User: The target is a haloacid dehalogenase from Bacillales: MIKAVFFDLYETLITEWDGNQKKAVYSTDELGLDSKIFKAEWDNRRELRMNGTYPDHQSVLKDILNSHGKSSDRDMIEKVHQKRIWAKTVPFQEMHPEVIELLATLKEKGKKLGLISNCAPEEVSSWSRSKLADYFDAVVFSYEEKVAKPSPEIYHIASKKLGVTPEEAIFIGDGGSNELVGASEAGLKAYHATWFLPETISKKINGFPKLNHPLELLDQVELAHH

The starting design is an 83-residue minibinder: MTPKEKMRERLLPVIISSAERYNELLALIEAGKATEETKKEFKETAAGLKVMVEMYVNGDLAEEAAEPDTPWDKELMELSKQQ

Computed backbone of the complex, before any changes:
């Protein structure tokens, strides 16, 4: 009955956080824009970054600087870009064995695995060479498809790539971007992954079964038979 | 270990893996097997190595949180300040 499992990436399969500290942070001060102003401009462009309106990280940086009347040094933009690539690579270097065990066990049970990630290109530059990629039968990046979670279209694209109906699939994620509601409305059975989140964050989402350990999903795949 | 020291250590695995990739790409170029994509990746890998090595050697590491990236980054950063 359940033939496929779709995963979110960040804070579900990998994490940027080591307790209360982000594993890797970088400054944008080389760009010459006040950091508080930069953060606001960056945050305001999230949807456009996720849906592929910007072709790359450098184009986002150029647009922010231009919007404040600043010309930008190509070398400084590239330096910030390379710092971000490093920061987004670190989580892929720190695999959690329980996540790997979950993926391996699902494959042994004959399940198809799909990734559905709201991301910009630089956030997933390490995916294809990572150990995670070997487990996955389909990969859907919002910037490539020009559509993002929670739009039903992205879940249908992913289901089609695996040759399953939405009702034959589970979606599991940390709940960001209203992704659990989006999956449920698209016809998938949605689960809330809380194992990389503090309870104060995971409490903000209700109405979906919470799993505090990756291997708990195995029980849900079996129960979904009935 | 301090957060800055942990972050400096996190540069090393990425520097090492990038140096390995750099050598792989260089070998393809030397063998006359490089595509245009190979050459582009080589330049990008070299640029990344330069930045990471400078951060590692000079200790030029950020202490402040970067801009919010994931849906939960703002909430997680605020919680870390309250703790």
């Amino acid at each position: 009955m359940i033939k496929a499992v779709f995963f979110d990436l960040y804070e579900t399969l990998i994490t940027e956080w080591d307790g209360n500290q982000k594993k890797a942070v970088y400054s944008t001060d080389e760009l010459g824009l006040d950091s508080k102003i930069f953060k606001a401009e960056w945050d305001n462009r999230r949807e456009l970054r996720m849906n592929g309106t910007y072709p790359d990280h450098q184009s986002v940086l150029k647009d922010i600087l231009n919007s404040h009347g600043k010309s930008s040094d190509r070398d400084m933009i590239e330096k910030v870009h390379q710092k971000r690539i490093w920061a987004k690579t670190v989580p892929f270097q720190e695999m959690h064995p329980e996540v790997i065990e979950l993926l391996a066990t699902l494959k042994e049970k004959g399940k198809k695995l799909g990734l559905i990630s709201n991301c910009a290109p630089e956030e997933v530059s390490s995916w294809s060479r990572s150990k995670l990629a070997d487990y996955f039968d389909a990969v859907v990046f919002s910037y490539e498809e020009k559509v993002a979670k929670p739009s039903p279209e992205i879940y249908h694209i992913a289901s089609k790539k695996l040759g399953v109906t939405p009702e034959e699939a589970i979606f599991i994620g940390d709940g960001g971007s209203n992704e659990l509601v989006g999956a449920s409305e698209a016809g998938l059975k949605a689960y809330h992954a809380t194992w990389f989140l503090p309870e104060t964050i995971s409490k903000k989402i209700n109405g979906f079964p919470k799993l505090n350990h990756p291997l708990e999903l195995l029980d849900q795949v079996e129960l979904a038979h009935h | 270990m301090t957060p800055k020291e942990k972050m400096r250590e996190r540069l090393l695995p990425v520097i090492i893996s990038s140096a390995e990739r750099y050598n792989e790409l260089l070998a393809l170029i030397e063998a006359g097997k490089a595509t245009e994509e190979t050459k582009k990746e080589f330049k990008e890998t070299a640029a990344g190595l330069k930045v990471m090595v400078e951060m590692y050697v000079n200790g030029d590491l950020a202490e402040e949180a970067a801009e919010p990236d994931t849906p939960w980054d703002k909430e997680l950063m605020e919680l870390s300040k309250q703790q």

How does it sit?

Reply: The binder's first two helices surround target Trp86. A loop then runs past target Tyr26 and Trp42, and helix 3 lies against target Trp17 and Ile201. All structures and binding effects here are computed, not measured, and may be mistaken.

User: Round 1 is Glu44Arg/Leu79Ile. Glu44 in helix 2 grazes target Gln82, and Leu79 in helix 3 meets target Ile201. What happens?

Reply: The pair is predicted to be neutral, so the starting design remains the current lead. Arg44 still only grazes Gln82, and the similarly hydrophobic Ile79 keeps the Ile201 contact.

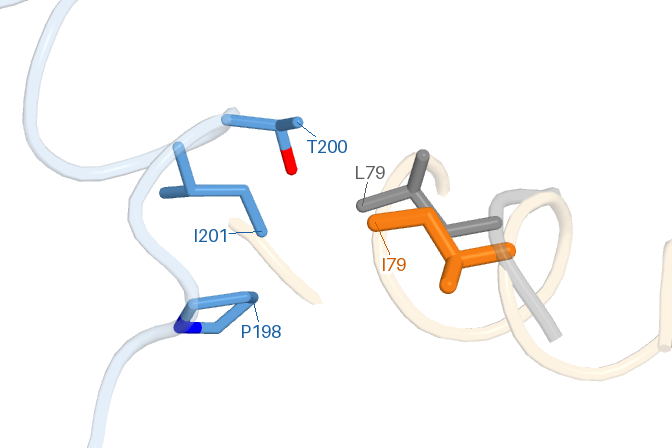
Leu79Ile, old side chain gray and new orange, with target Pro198, Thr200 and Ile201 in blue. The close-ups each come from a single predicted structure, whose polar contacts are dashed; the discussion ignores those that don't recur across predictions.

User: What about Ala47Ser, where helix 2 rests against target Gln82?

Reply: Predicted affinity holds steady. Serine keeps that contact, but its hydroxyl finds no hydrogen bond to the target.

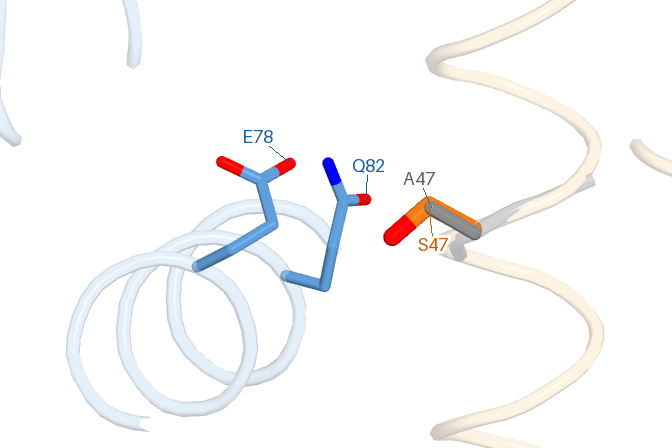
Ala47Ser beside target Glu78 and Gln82.

User: And Glu67Tyr/Asp73Glu? Loop residue Glu67 hydrogen-bonds to target Tyr26 and touches Thr28, Phe38 and Trp42. Asp73 in helix 3 pairs with target Lys22, near Glu16.

Reply: This scores level with the current lead. Tyr67 keeps those partners except Thr28, while Glu73 retains the salt bridge, avoids the like-charged Glu16 and touches target Trp17. The main interactions seem simply to be preserved.

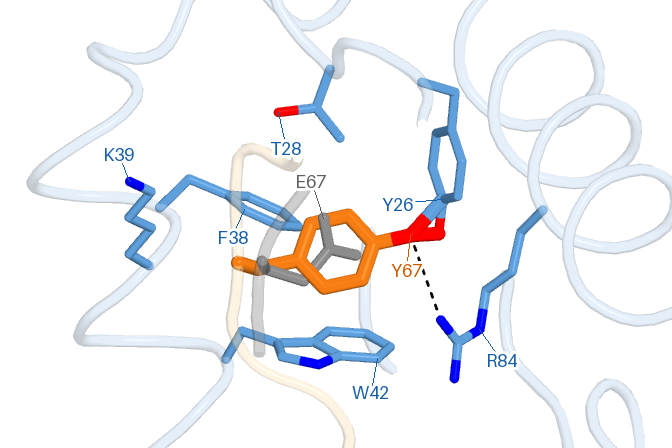
Glu67Tyr among target Tyr26, Thr28, Phe38 and Trp42.

User: Ser17 in helix 1 just brushes target Gln93. What does Ser17Gln do?

Reply: It is predicted to be neutral. The longer side chain hydrogen-bonds to Gln93, but salt bridges to target Arg129 and Lys22 disappear elsewhere, perhaps offsetting that.

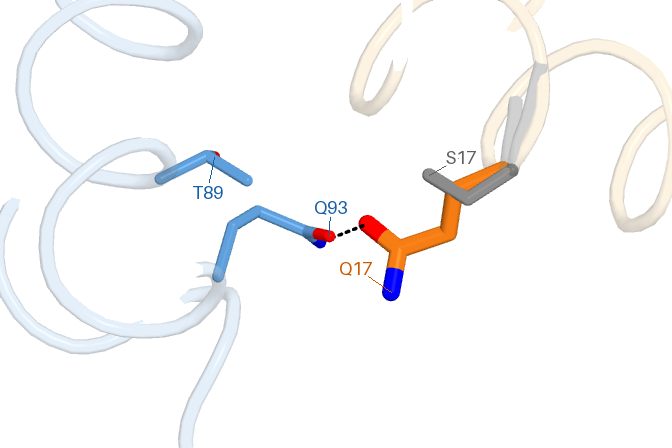
Ser17Gln with target Thr89 and Gln93.

User: Next is Arg10Asn/Ala65Pro. Arg10 in helix 1 forms salt bridges with target Asp18 and Glu94, and loop residue Ala65 skims target Val25 and Lys39.

Reply: Predicted affinity falls. Asn10 hydrogen-bonds to the backbone of target Lys23 but, being short and uncharged, loses the salt bridges. Pro65 leans on target Lys22 and Val25. The missing charge is a plausible cause, though either mutation could be responsible.

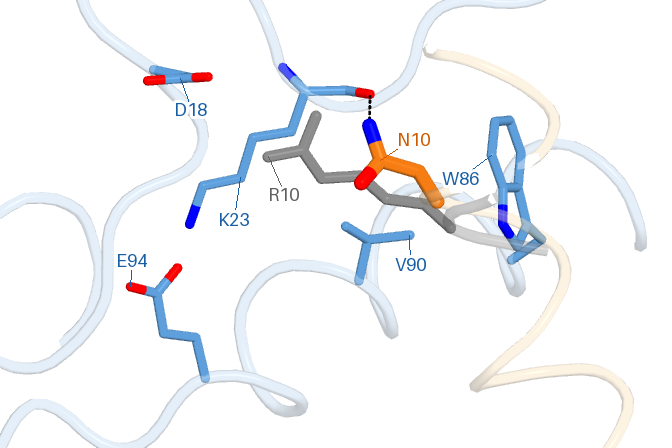
Arg10Asn with target Asp18, Lys23, Trp86 and Glu94.

User: How about Glu24Tyr/Met55Asp? Glu24 in helix 1 pairs with target Arg129, and Met55 in helix 2 lies against target Lys83 and Trp86.

Reply: Predicted affinity is about the same. Tyr24 has no lasting partner, whereas Asp55 forms a salt bridge with Lys83 and a hydrogen bond with Trp86. Gains and losses may cancel.

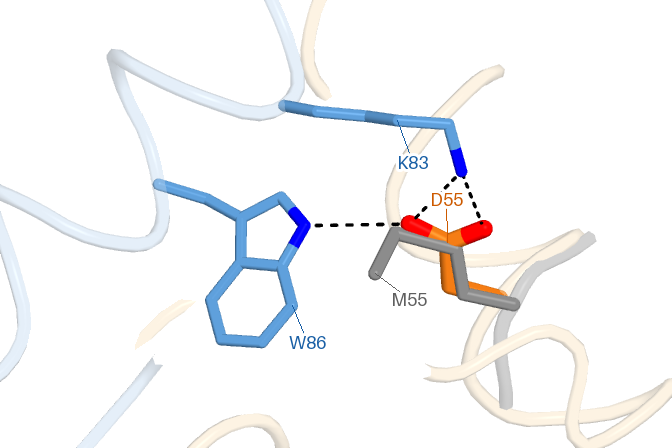
Met55Asp beside target Lys83 and Trp86.

User: Thr70 in the loop hardly reaches target Arg46. Does Thr70Ser matter?

Reply: It scores alongside the starting design, which is still the current lead. Serine's contact is equally faint, so the methyl group probably contributes little.

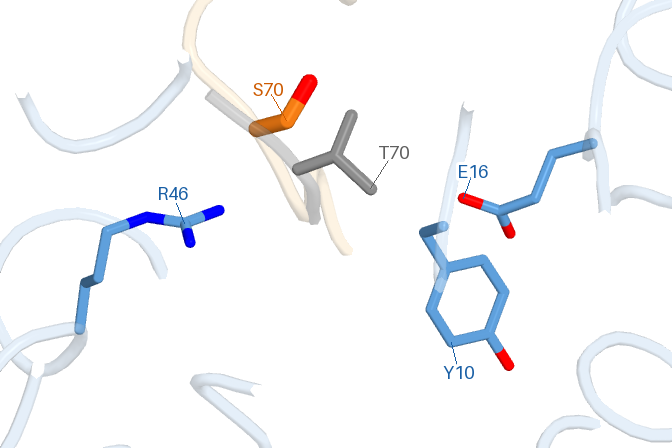
Thr70Ser near target Tyr10, Glu16 and Arg46.

User: What about Glu44Ser, replacing the glutamate that grazes target Gln82?

Reply: Predicted affinity rises, and this becomes the current lead. Ser44 hydrogen-bonds to Gln82 through both side chain and backbone. A small hydroxyl seems to fit this amide better than the long, charged glutamate or arginine.

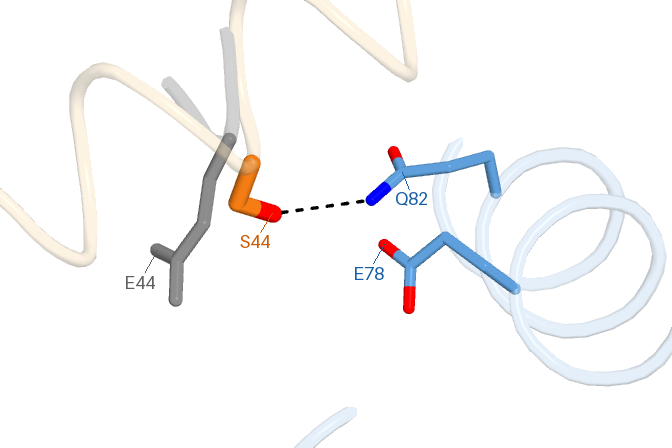
Glu44Ser with target Glu78 and Gln82.

User: On that background comes Arg10Asn/Arg21Tyr. Arg10 bridges target Asp18 and Glu94, while Arg21, also in helix 1, touches the like-charged target Arg129.

Reply: This is expected to be a weaker binder. Tyr21 keeps the Arg129 contact without the repulsion, but Asn10 again gives up the salt bridges, which likely matters more.

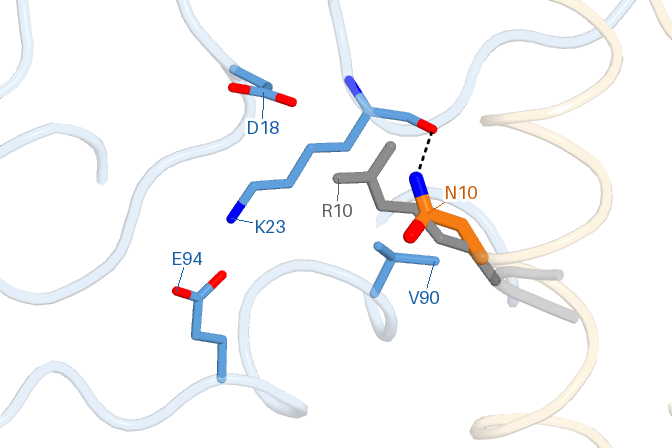
Arg10Asn among target Asp18, Lys23, Val90 and Glu94.

User: And Arg10Asn/Ser18Asp? Arg10 has those same acidic partners, and Ser18 in helix 1 has no stable contact.

Reply: It scores below the current lead. Asp18 only brushes target Arg129, apparently too little to replace the arginine's salt bridges. Binder Ser44 also loses its backbone hydrogen bond.

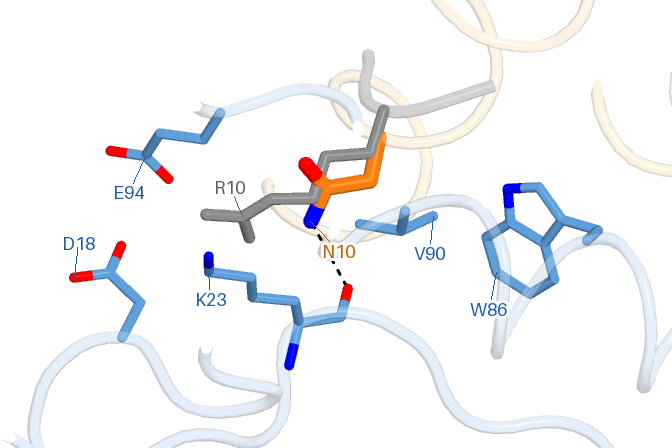
Arg10Asn near target Asp18, Trp86, Val90 and Glu94.

User: Val14 in helix 1 nestles against target Trp86, Thr89 and Val90. What does Val14Arg do?

Reply: The mutation is predicted to be deleterious. Arg14 keeps Trp86 and Thr89 but loses Val90, and the backbone bond from binder Ser44 goes too. This largely nonpolar patch probably suits a compact hydrophobic residue better than a long, charged one.

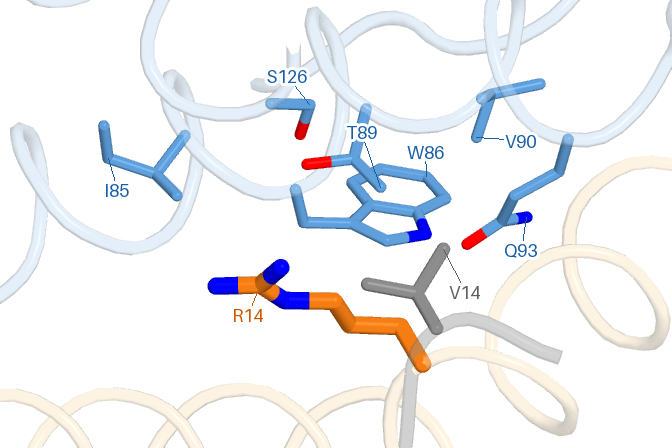
Val14Arg with target Trp86, Thr89, Val90 and Gln93.

User: What of Arg10Asn/Met77Trp? It changes the arginine between target Asp18 and Glu94, plus a helix 3 methionine touching target Trp17.

Reply: Predicted affinity falls. Trp77 keeps Trp17 and adds target Val25, but Asn10 lacks the salt bridges. Every pairing with Arg10Asn has scored lower, which points to that shared mutation.

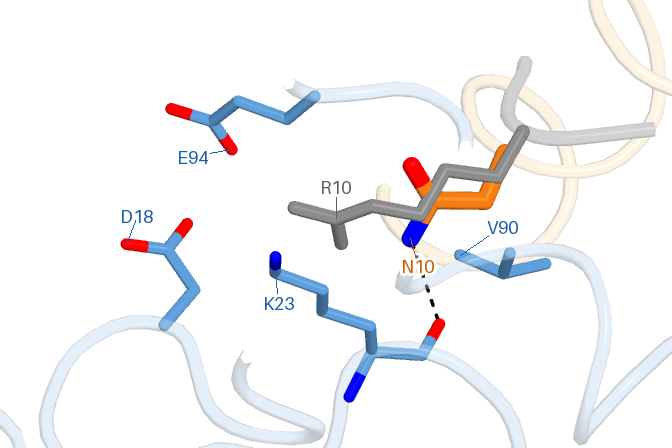
Arg10Asn beside target Asp18, Lys23, Val90 and Glu94.

User: And Pro68Tyr/Met77Trp? Loop residue Pro68 touches target Trp42 and hydrogen-bonds to it through its backbone, and Met77 touches target Trp17.

Reply: This scores above the current lead and replaces it, keeping Ser44. Tyr68 lies against target Lys39, while binder Asp69 now hydrogen-bonds to Trp42. Trp77 spreads across target Trp17, Lys22 and Val25. The larger rings plausibly bury more surface, though neither mutation can be credited alone.

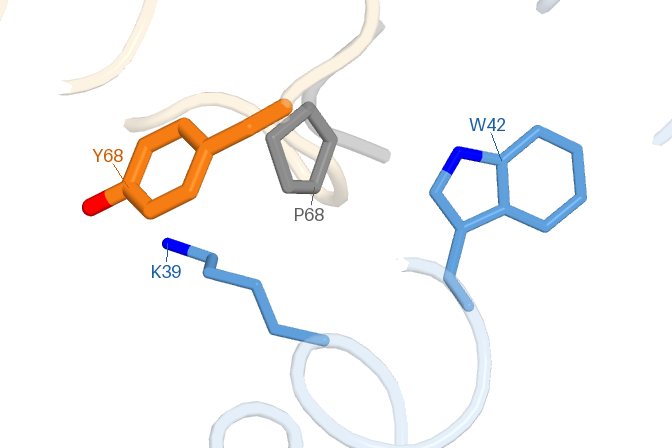
Pro68Tyr with target Lys39 and Trp42.

User: Met7 in helix 1 contacts target Ala24, Val25 and Trp86. How does Met7Gln fare?

Reply: It is predicted to be neutral and is not kept. Gln7 stays against Ala24 and hydrogen-bonds to the Val25 backbone, perhaps compensating for the lost Trp86 contact.

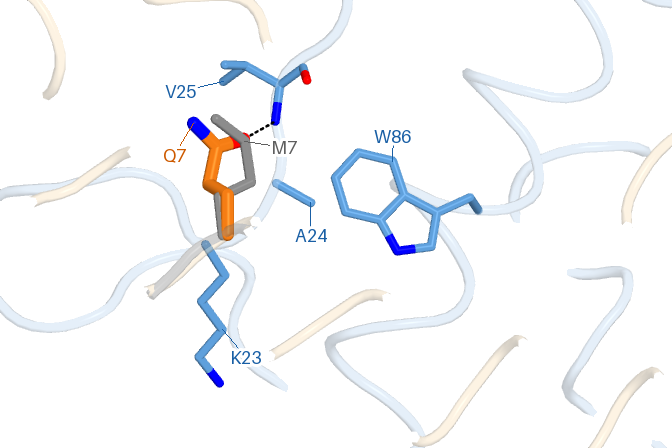
Met7Gln among target Ala24, Val25 and Trp86.

User: What about Arg21Tyr alone, replacing the arginine against target Arg129?

Reply: Predicted affinity is essentially unchanged, so the current lead stays. Tyr21 keeps the contact, and removing the like charge brings no evident benefit. This further implicates Arg10Asn in their earlier pairing.

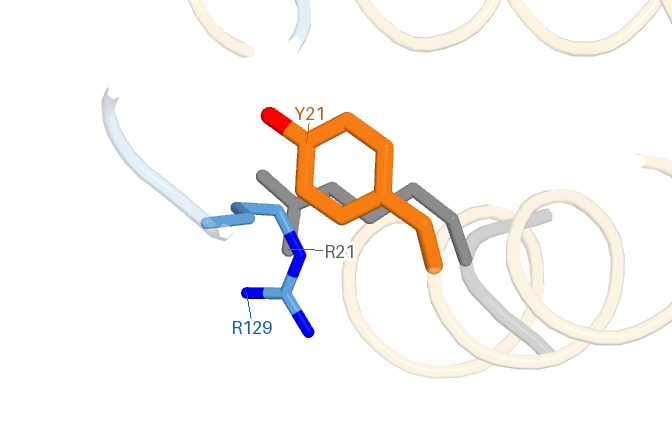
Arg21Tyr beside target Arg129.

User: Which design is best overall?

Reply: The one carrying Glu44Ser/Pro68Tyr/Met77Trp, which has a confidently modelled interface and is expected to be a stronger binder than the start: MTPKEKMRERLLPVIISSAERYNELLALIEAGKATEETKKEFKSTAAGLKVMVEMYVNGDLAEEAAEYDTPWDKELWELSKQQ

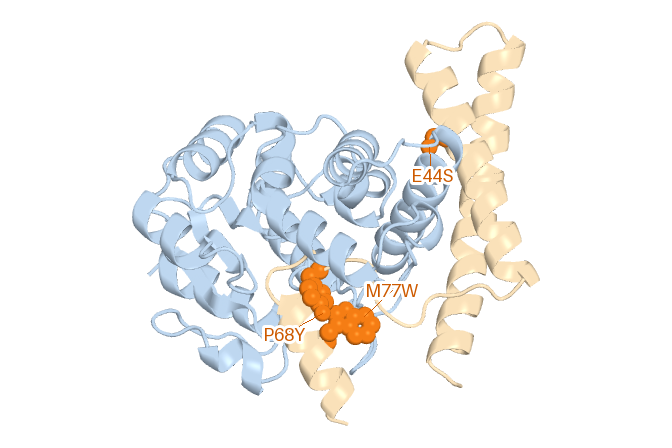
The final complex, target pale blue and binder pale orange, with side chains that differ from the start as orange spheres.

User: So what does this target want from a binder?

Reply: In helix 1, the predictions favor arginine at 10, reaching target Asp18 and Glu94, and a compact hydrophobic residue at 14, against target Trp86 and Thr89. Binder Leu11 and Met52 also cover Trp86, while positions 7 and 55 appear to tolerate polar residues that find partners. In helix 2, the predictions favor a small hydrogen-bonding serine at 44, facing target Gln82.

Further along, they favor Tyr68 and Trp77 together, against target Lys39 and Trp17 respectively. Binder Asp69 pairs with a basic cluster, and binder Trp72 and Leu76 cover the hydrophobic surface around target Ile201, though no round tests these positions.

The predictions argue against asparagine at 10 and arginine at 14. They also show that an added hydrogen bond may bring no gain when other contacts are lost.